# Designing a minibinder against a Runella response regulator

A phenylalanine sits on a strand of our target, a response regulator from Runella (possibly just one domain of it). Around this aromatic ring lie the hydrophobic side chains of a helix and several polar and acidic residues.

Target: MLLLIKPDYHGFMSNTSIHILLVDDYPQSLEELKEKTASIKGVKIVDSLIDSRKVIPLLAHTSKLDIILLDVHMPYLTGVDVAYQVRALYPSTKILFLTTTEDETNIHEALKAGVQGHILKSAPQEEFEKALSALKQNKSYFNGESV

Starting binder, 67 residues: SLLEIIEELLRRGEPPAEELGSFKGALAYIRRHKRRKGATPRKNRLERMAEEAVARLEAEVAREAAQ

Backbone model:
């Protein structure tokens, strides 16, 4: 709105909150994810879900969500299934896949799903921060590679 | 293999704009593979193909957003 009155460079996104949804069917993993992401400045956890079928109903009643951190291997709907639904219905919402390993199967699933990012669940907090920042800026982040 | 999966994706003629994420992922994983396992003519070619696809799809997304 008044962007053109100020210098071209301003504080890099440091004051912008990133609203996230955590989805992981294993409660211990979900709790660890909460602890890791809640400690990142500027990140707000909107909700966390253990049941993949509840993602779309939640989004229908959520006014502000930037990024879904999404486990791939879940019962009922897999992370790939959820990603297709979210991309079809909420194309502005970014998806960050989480896996326990970076093997060819998990990479293939990330490519098939068309997600904006993929990192390991075991990644350090700093990598989570880099991934979230990149996706918020409409970049992609794949296990250390920003595109 | 990973490179075969990526090569098959890149050989498709005119991918729709909604596949931009898949092509950015392919580019990222080729670059990671080069960094970790070394460059080869095949990887360099696939990287160029992925860069061209991403650029084309980004331009298409930008045009659609302006309509």
């Amino acid at each position: 709105m008044l962007l053109l009155i100020k210098p071209d460079y301003h504080g890099f996104m440091s004051n912008t909150s990133i609203h996230i949804l955590l989805v992981d069917d294993y409660p211990q993993s979900l709790e660890e994810l909460k602890e890791k992401t809640a400690s990142i400045k500027g990140v707000k956890i909107v909700d966390s879900l253990i049941d993949s079928r509840k993602v779309i109903p939640l989004l229908a009643h959520t006014s502000k969500l930037d990024i879904i951190l999404l486990d791939v291997h879940m019962p009922y709907l897999t992370g790939v299934d959820v990603a297709y639904q979210v991309r079809a219905l909420y194309p502005s919402t970014k998806i960050l896949f989480l896996t326990t390993t970076e093997d060819e199967t998990n990479i293939h699933e990330a490519l098939k799903a068309g997600v904006q990012g993929h990192i390991l669940k075991s990644a350090p907090q700093e990598e989570f921060e880099k991934a979230l920042s990149a996706l918020k800026q409409n970049k992609s982040y794949f296990n250390g590679e920003s595109v | 293999s990973l490179l075969e999966i990526i090569e098959e994706l890149l050989r498709r003629g005119e991918p729709p704009a909604e596949e931009l994420g898949s092509f950015k992922g392919a580019l990222a994983y080729i670059r990671r593979h080069k960094r970790r396992k070394g460059a080869t003519p095949r990887k360099n070619r696939l990287e160029r193909m992925a860069e061209e696809a991403v650029a084309r799809l980004e331009a298409e997304v930008a045009r659609e957003a302006a309509q």

Every structure and binding outcome here comes from computation, not experiment.

Below, residues numbered 87 or higher are the target's, and lower numbers are the binder's. Initially, binder helix 1 meets target Glu104, Ile107 and His108, while helix 2 crosses that phenylalanine, Phe142. Each trial mutates the reference, the best design so far.

## Trial 1

With leucine in place of Lys24 and glycine in place of Ala26, the binder is predicted to bind less tightly. Lys24 lies against target Ser140 and Val147, while Ala26 grazes Leu111. The variant has no reliable pose, so contacts cannot explain the loss, though glycine may destabilize helix 2.

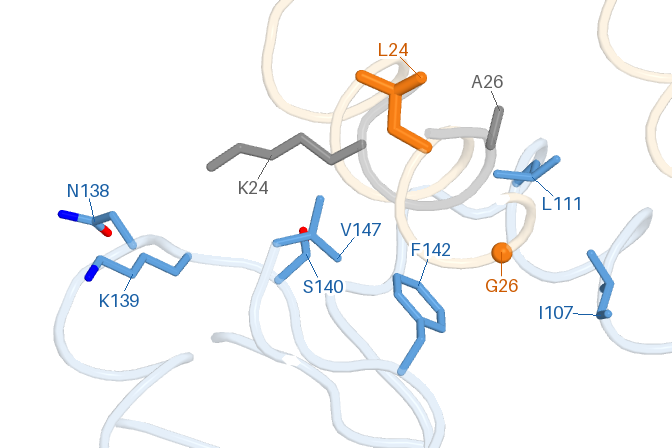
Leucine at 24 and glycine at 26 near target Leu111, Ser140 and Val147, with old side chains gray, new ones orange and target residues blue. Only one of the repeated predictions is pictured each time, with dashes for its possible hydrogen bonds; the discussion ignores those that don't recur across predictions.

## Trial 2

The binder bearing isoleucine in place of Leu2 and arginine in place of Lys24 is predicted to engage the target more tightly. Ile2 keeps Ile107 but loses Glu104. Arg24 retains lysine's packing and adds hydrogen bonds to Ser140 and the Asn138 backbone, plausibly through its longer reach and extra donors. Both mutations carry forward.

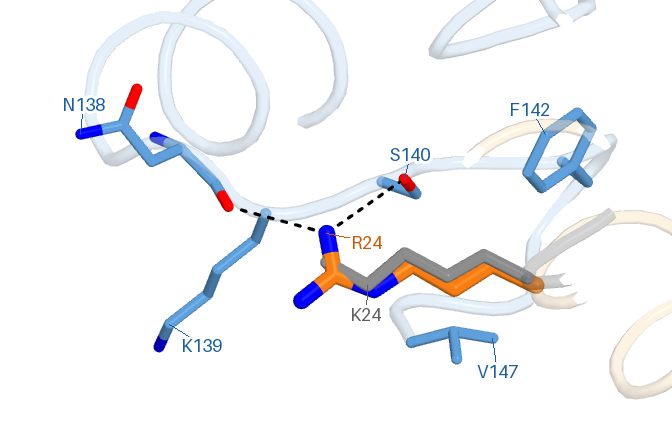
Arginine in place of Lys24, near target Asn138, Ser140 and Val147.

## Trial 3

Put phenylalanine in place of both Gly25 and Arg32, and predicted binding is enhanced. Where glycine hardly reaches the target, Phe25 nestles among Ala110, Leu111, Gln116, Gly117, His118 and Phe142. Phe32 trades a salt bridge to Glu102 for packing that includes Phe142. Burying these rings probably outweighs the lost polar contacts, including hydrogen bonds from Glu18 and Ser22. This becomes the reference.

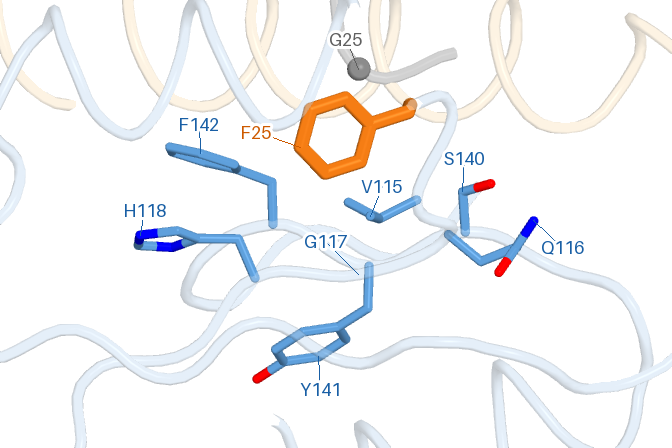
Phenylalanine in place of Gly25, near target Gln116, Gly117, His118 and Phe142.

## Trial 4

Alanine in place of Ser22, with valine in place of Ala28, yields a looser binder in the prediction. Position 22 stays peripheral. Val28 extends alanine's contact with Glu145 to Phe142, Ser146 and Val147, but Arg36 loses its salt bridge to Glu102. The branched side chain may displace helix 2.

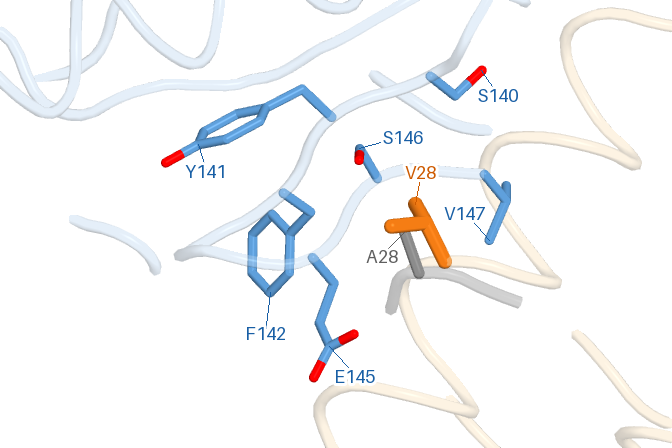
Valine in place of Ala28, near target Phe142, Glu145 and Val147.

## Trial 5

Predicted binding after putting lysine in place of Arg24 and serine in place of Phe25 is sharply reduced. No dependable pose emerges. Serine presumably leaves the ring's pocket empty, and lysine may miss arginine's bond to Asn138.

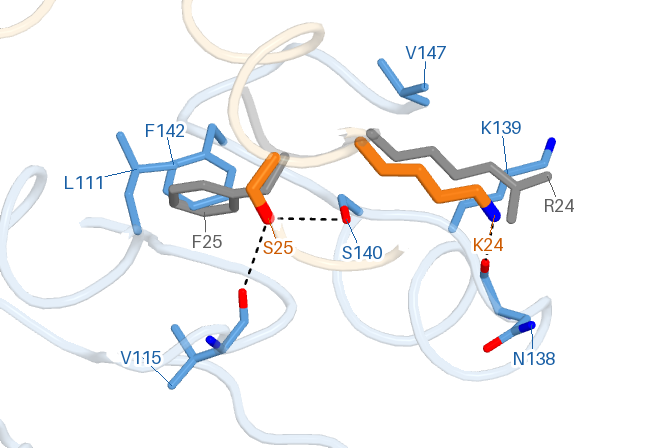
Lysine at 24 and serine at 25, near target Leu111, Asn138 and Phe142.

## Trial 6

Introduced into the reference, alanine in place of Leu27 and leucine in place of Phe32 produce a large predicted loss in binding. The pose becomes uncertain. Both mutations shrink contacting side chains, Leu27 against Val147 and Phe32 against Glu102, Phe142 and Asn143, so either could be responsible.

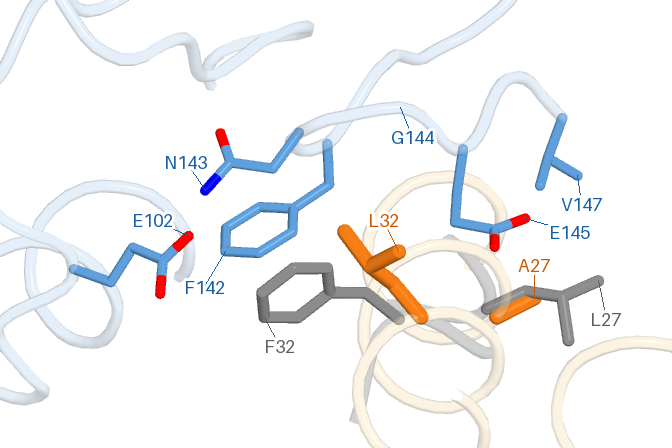
Alanine at 27 and leucine at 32, laid onto the reference pose near target Phe142 and Val147.

## Trial 7

With serine in place of Ala28 and lysine in place of Arg31, the binder is expected to bind far less tightly. Both positions still touch Glu145, and Lys31 adds Val147. Ser28 and the Arg24 backbone gain hydrogen bonds to Ser140, while Gly21 loses its own. These contacts do not explain so large a drop.

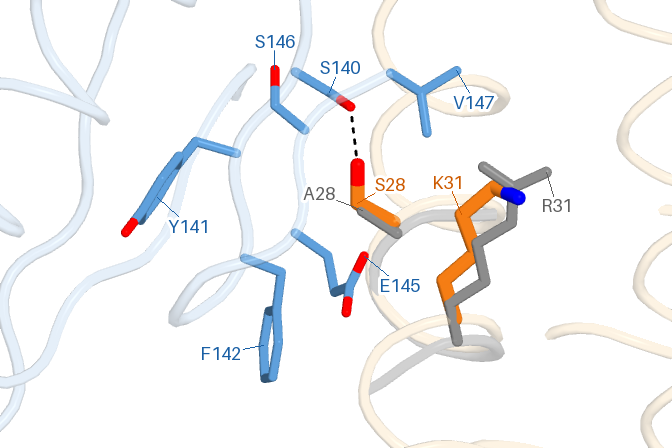
Serine at 28 and lysine at 31, near target Ser140, Glu145 and Val147.

## Trial 8

The binder bearing leucine in place of Gly21 and glycine in place of Phe32 is modelled as engaging the target much less tightly. Leu21 gives up a backbone hydrogen bond to Ser140 and takes over Phe25's contact with Gln116. Gly32 abandons the ring's contacts, only brushing Glu145, and may loosen the helix.

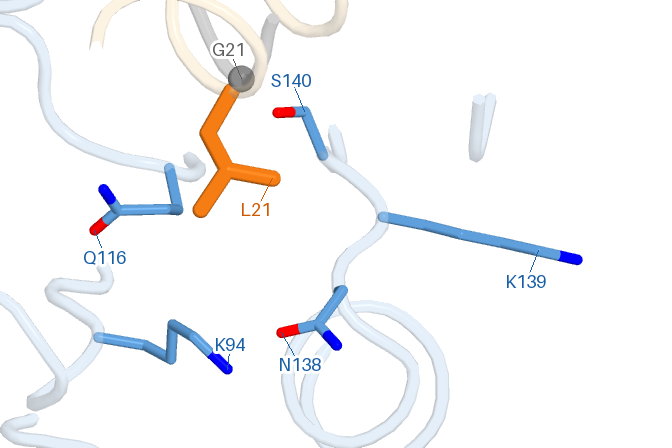
Leucine in place of Gly21, near target Gln116 and Ser140.

## Trial 9

Put glutamate in place of Ala28 and leucine in place of Arg31, and computed binding is greatly diminished. The pose is unresolved. Both original residues lie against acidic Glu145, so adding negative charge while removing positive charge plausibly causes repulsion.

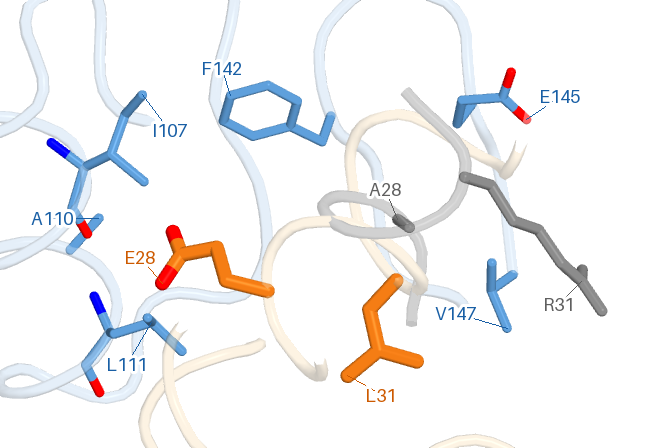
Glutamate at 28 and leucine at 31, laid onto the reference pose near target Phe142 and Glu145.

## Trial 10

Alanine in place of Ile2, with glutamate in place of Leu27, yields a much looser predicted binder. No trustworthy pose results. Alanine probably covers less of Glu104, Ile107 and His108 than isoleucine does, and a carboxylate is a poor partner for Val147.

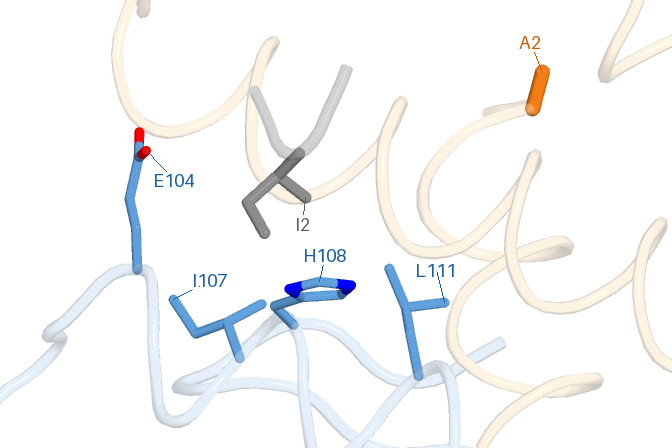
Alanine in place of Ile2, laid onto the reference pose near target Glu104, Ile107 and His108.

## Trial 11

Predicted binding after putting leucine in place of Ile5 and phenylalanine in place of Arg35 is greatly reduced. The variant cannot be placed with confidence. Leucine reshapes the contact with His108 and Leu111. Phenylalanine can supply neither arginine's salt bridge to Glu145 nor its hydrogen bond to the Asn143 backbone, perhaps the greater cost.

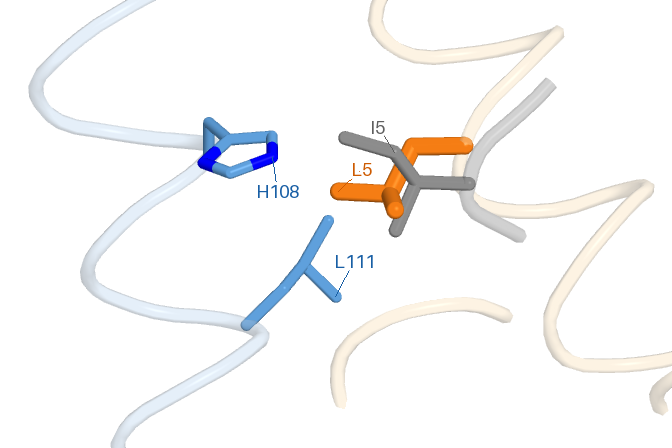
Leucine in place of Ile5, near target His108 and Leu111.

## Trial 12

Introduced into the reference, valine in place of Ile2 and isoleucine in place of Gly21 produce a predicted gain in binding. Val2 loses His108 but keeps its other contacts and adds a backbone hydrogen bond to Glu104. Ile21 rests on Gln116 and, unlike Leu21 earlier, preserves the Ser140 bond. Both are kept.

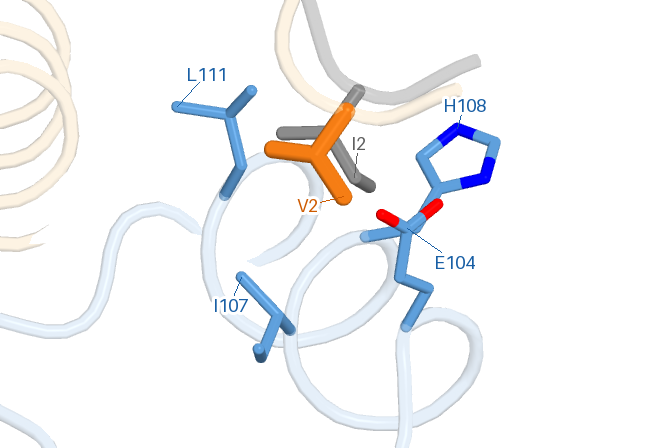
Valine in place of Ile2, near target Glu104, Ile107 and His108.

## Trial 13

With lysine in place of Ser22 and alanine in place of Phe32, the binder is predicted to bind more tightly. Lys22 turns a glancing contact with Gly114 into packing. Ala32 retains only Phe142, Arg36 picks up Asn143, and Ile21 loses its Ser140 bond. A ring at 32 thus appears dispensable, and alanine suits a helix better than glycine does. This is the new reference.

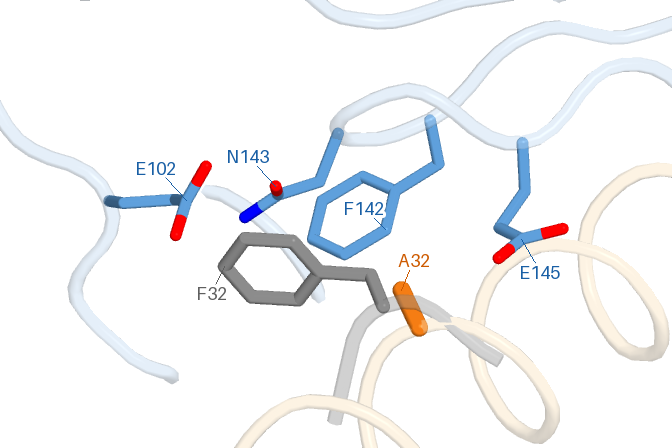
Alanine in place of Phe32, near target Glu102, Phe142 and Asn143.

## Trial 14

The binder bearing serine in place of Ile5, glycine in place of Glu14, leucine in place of His33 and glutamate in place of Met49 is predicted to engage the target more tightly. Ser5 replaces packing against His108 with a hydrogen bond, and Phe25 gains Ile107. The other three positions make no lasting target contact but could act through the fold. All four carry forward.

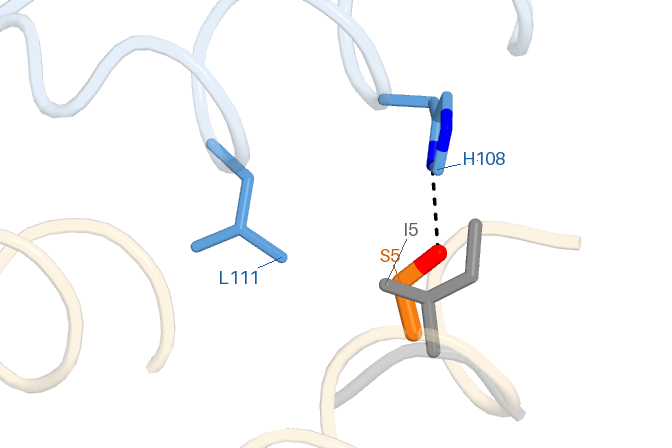
Serine in place of Ile5, near target His108 and Leu111.

## Trial 15

Put asparagine in place of Arg24 and tyrosine in place of Ala26, and predicted binding is strongly diminished. The shorter Asn24 keeps Val147 but loses the Asn138 bond, while Tyr26, like alanine, only skims Leu111. Despite new packing elsewhere, Phe25 loses Ile107 and Lys22 loses a hydrogen bond to the Lys112 backbone, suggesting that the helix shifts.

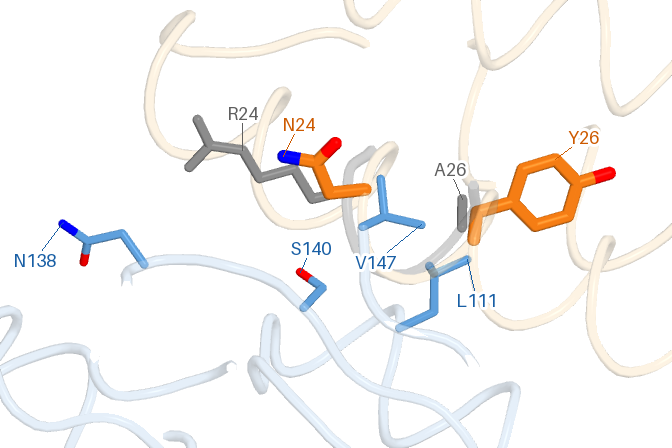
Asparagine at 24 and tyrosine at 26, near target Leu111, Asn138 and Val147.

## Trial 16

Isoleucine in place of Val2, arginine in place of Leu27, phenylalanine in place of Tyr29 and asparagine in place of Arg36 yield a far looser predicted binder. The pose is unreliable. Isoleucine at 2 and the ring at 29, both beside Ile107 in the reference, are conservative mutations. Placing charge against Val147 and forfeiting the Glu102 salt bridge seem likelier causes.

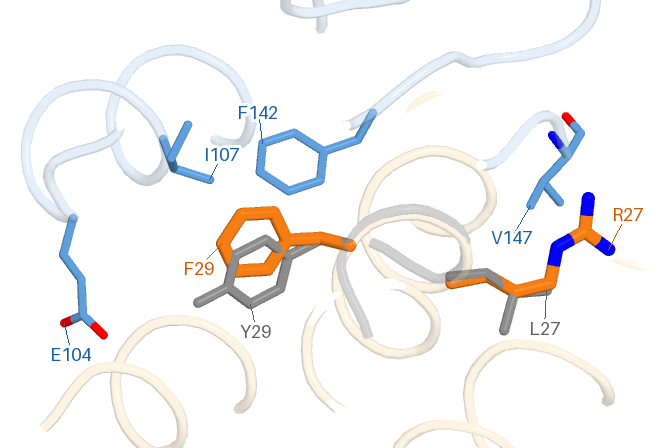
Arginine at 27 and phenylalanine at 29, laid onto the reference pose near target Ile107, Phe142 and Val147.

## What the target wants

The best design comes from trial 14, with a confidently modelled interface and far better predicted binding than the start.

Final binder: SVLESIEELLRRGGPPAEELIKFRFALAYIRALKRRKGATPRKNRLEREAEEAVARLEAEVAREAAQ

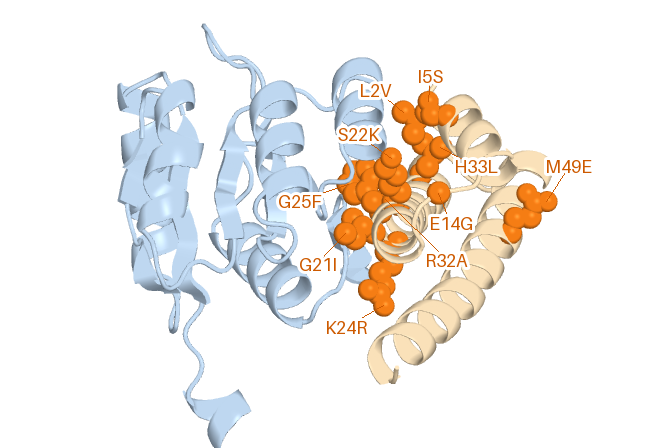
The final complex, with the target pale blue, the binder pale orange and side chains that differ from the start as orange spheres.

Because mutations come in groups, individual preferences remain inferences. The predictions favor a hydrophobic center on binder helix 2: Phe25 between target Leu111, His118 and Phe142, Tyr29 against Ile107 and Phe142, and Leu27 on Val147. Alanine suits position 28 and suffices at 32.

Around this center, they favor long, basic side chains. Arg24 and Lys22 reach the target backbone at Asn138 and Lys112, Arg31 and Arg35 meet Glu145, and Arg36 pairs with Glu102. Ile21 covers Gly114 and Gln116. Helix 1 contributes a compact hydrophobic Val2 against Ile107 and a hydrogen bond from Ser5 to His108.

The predictions argue against shrinking Phe25, shortening Arg24, placing charge at 27, enlarging Ala28, putting glycine at 26 or 32, and removing the positive charges that face the target's glutamates.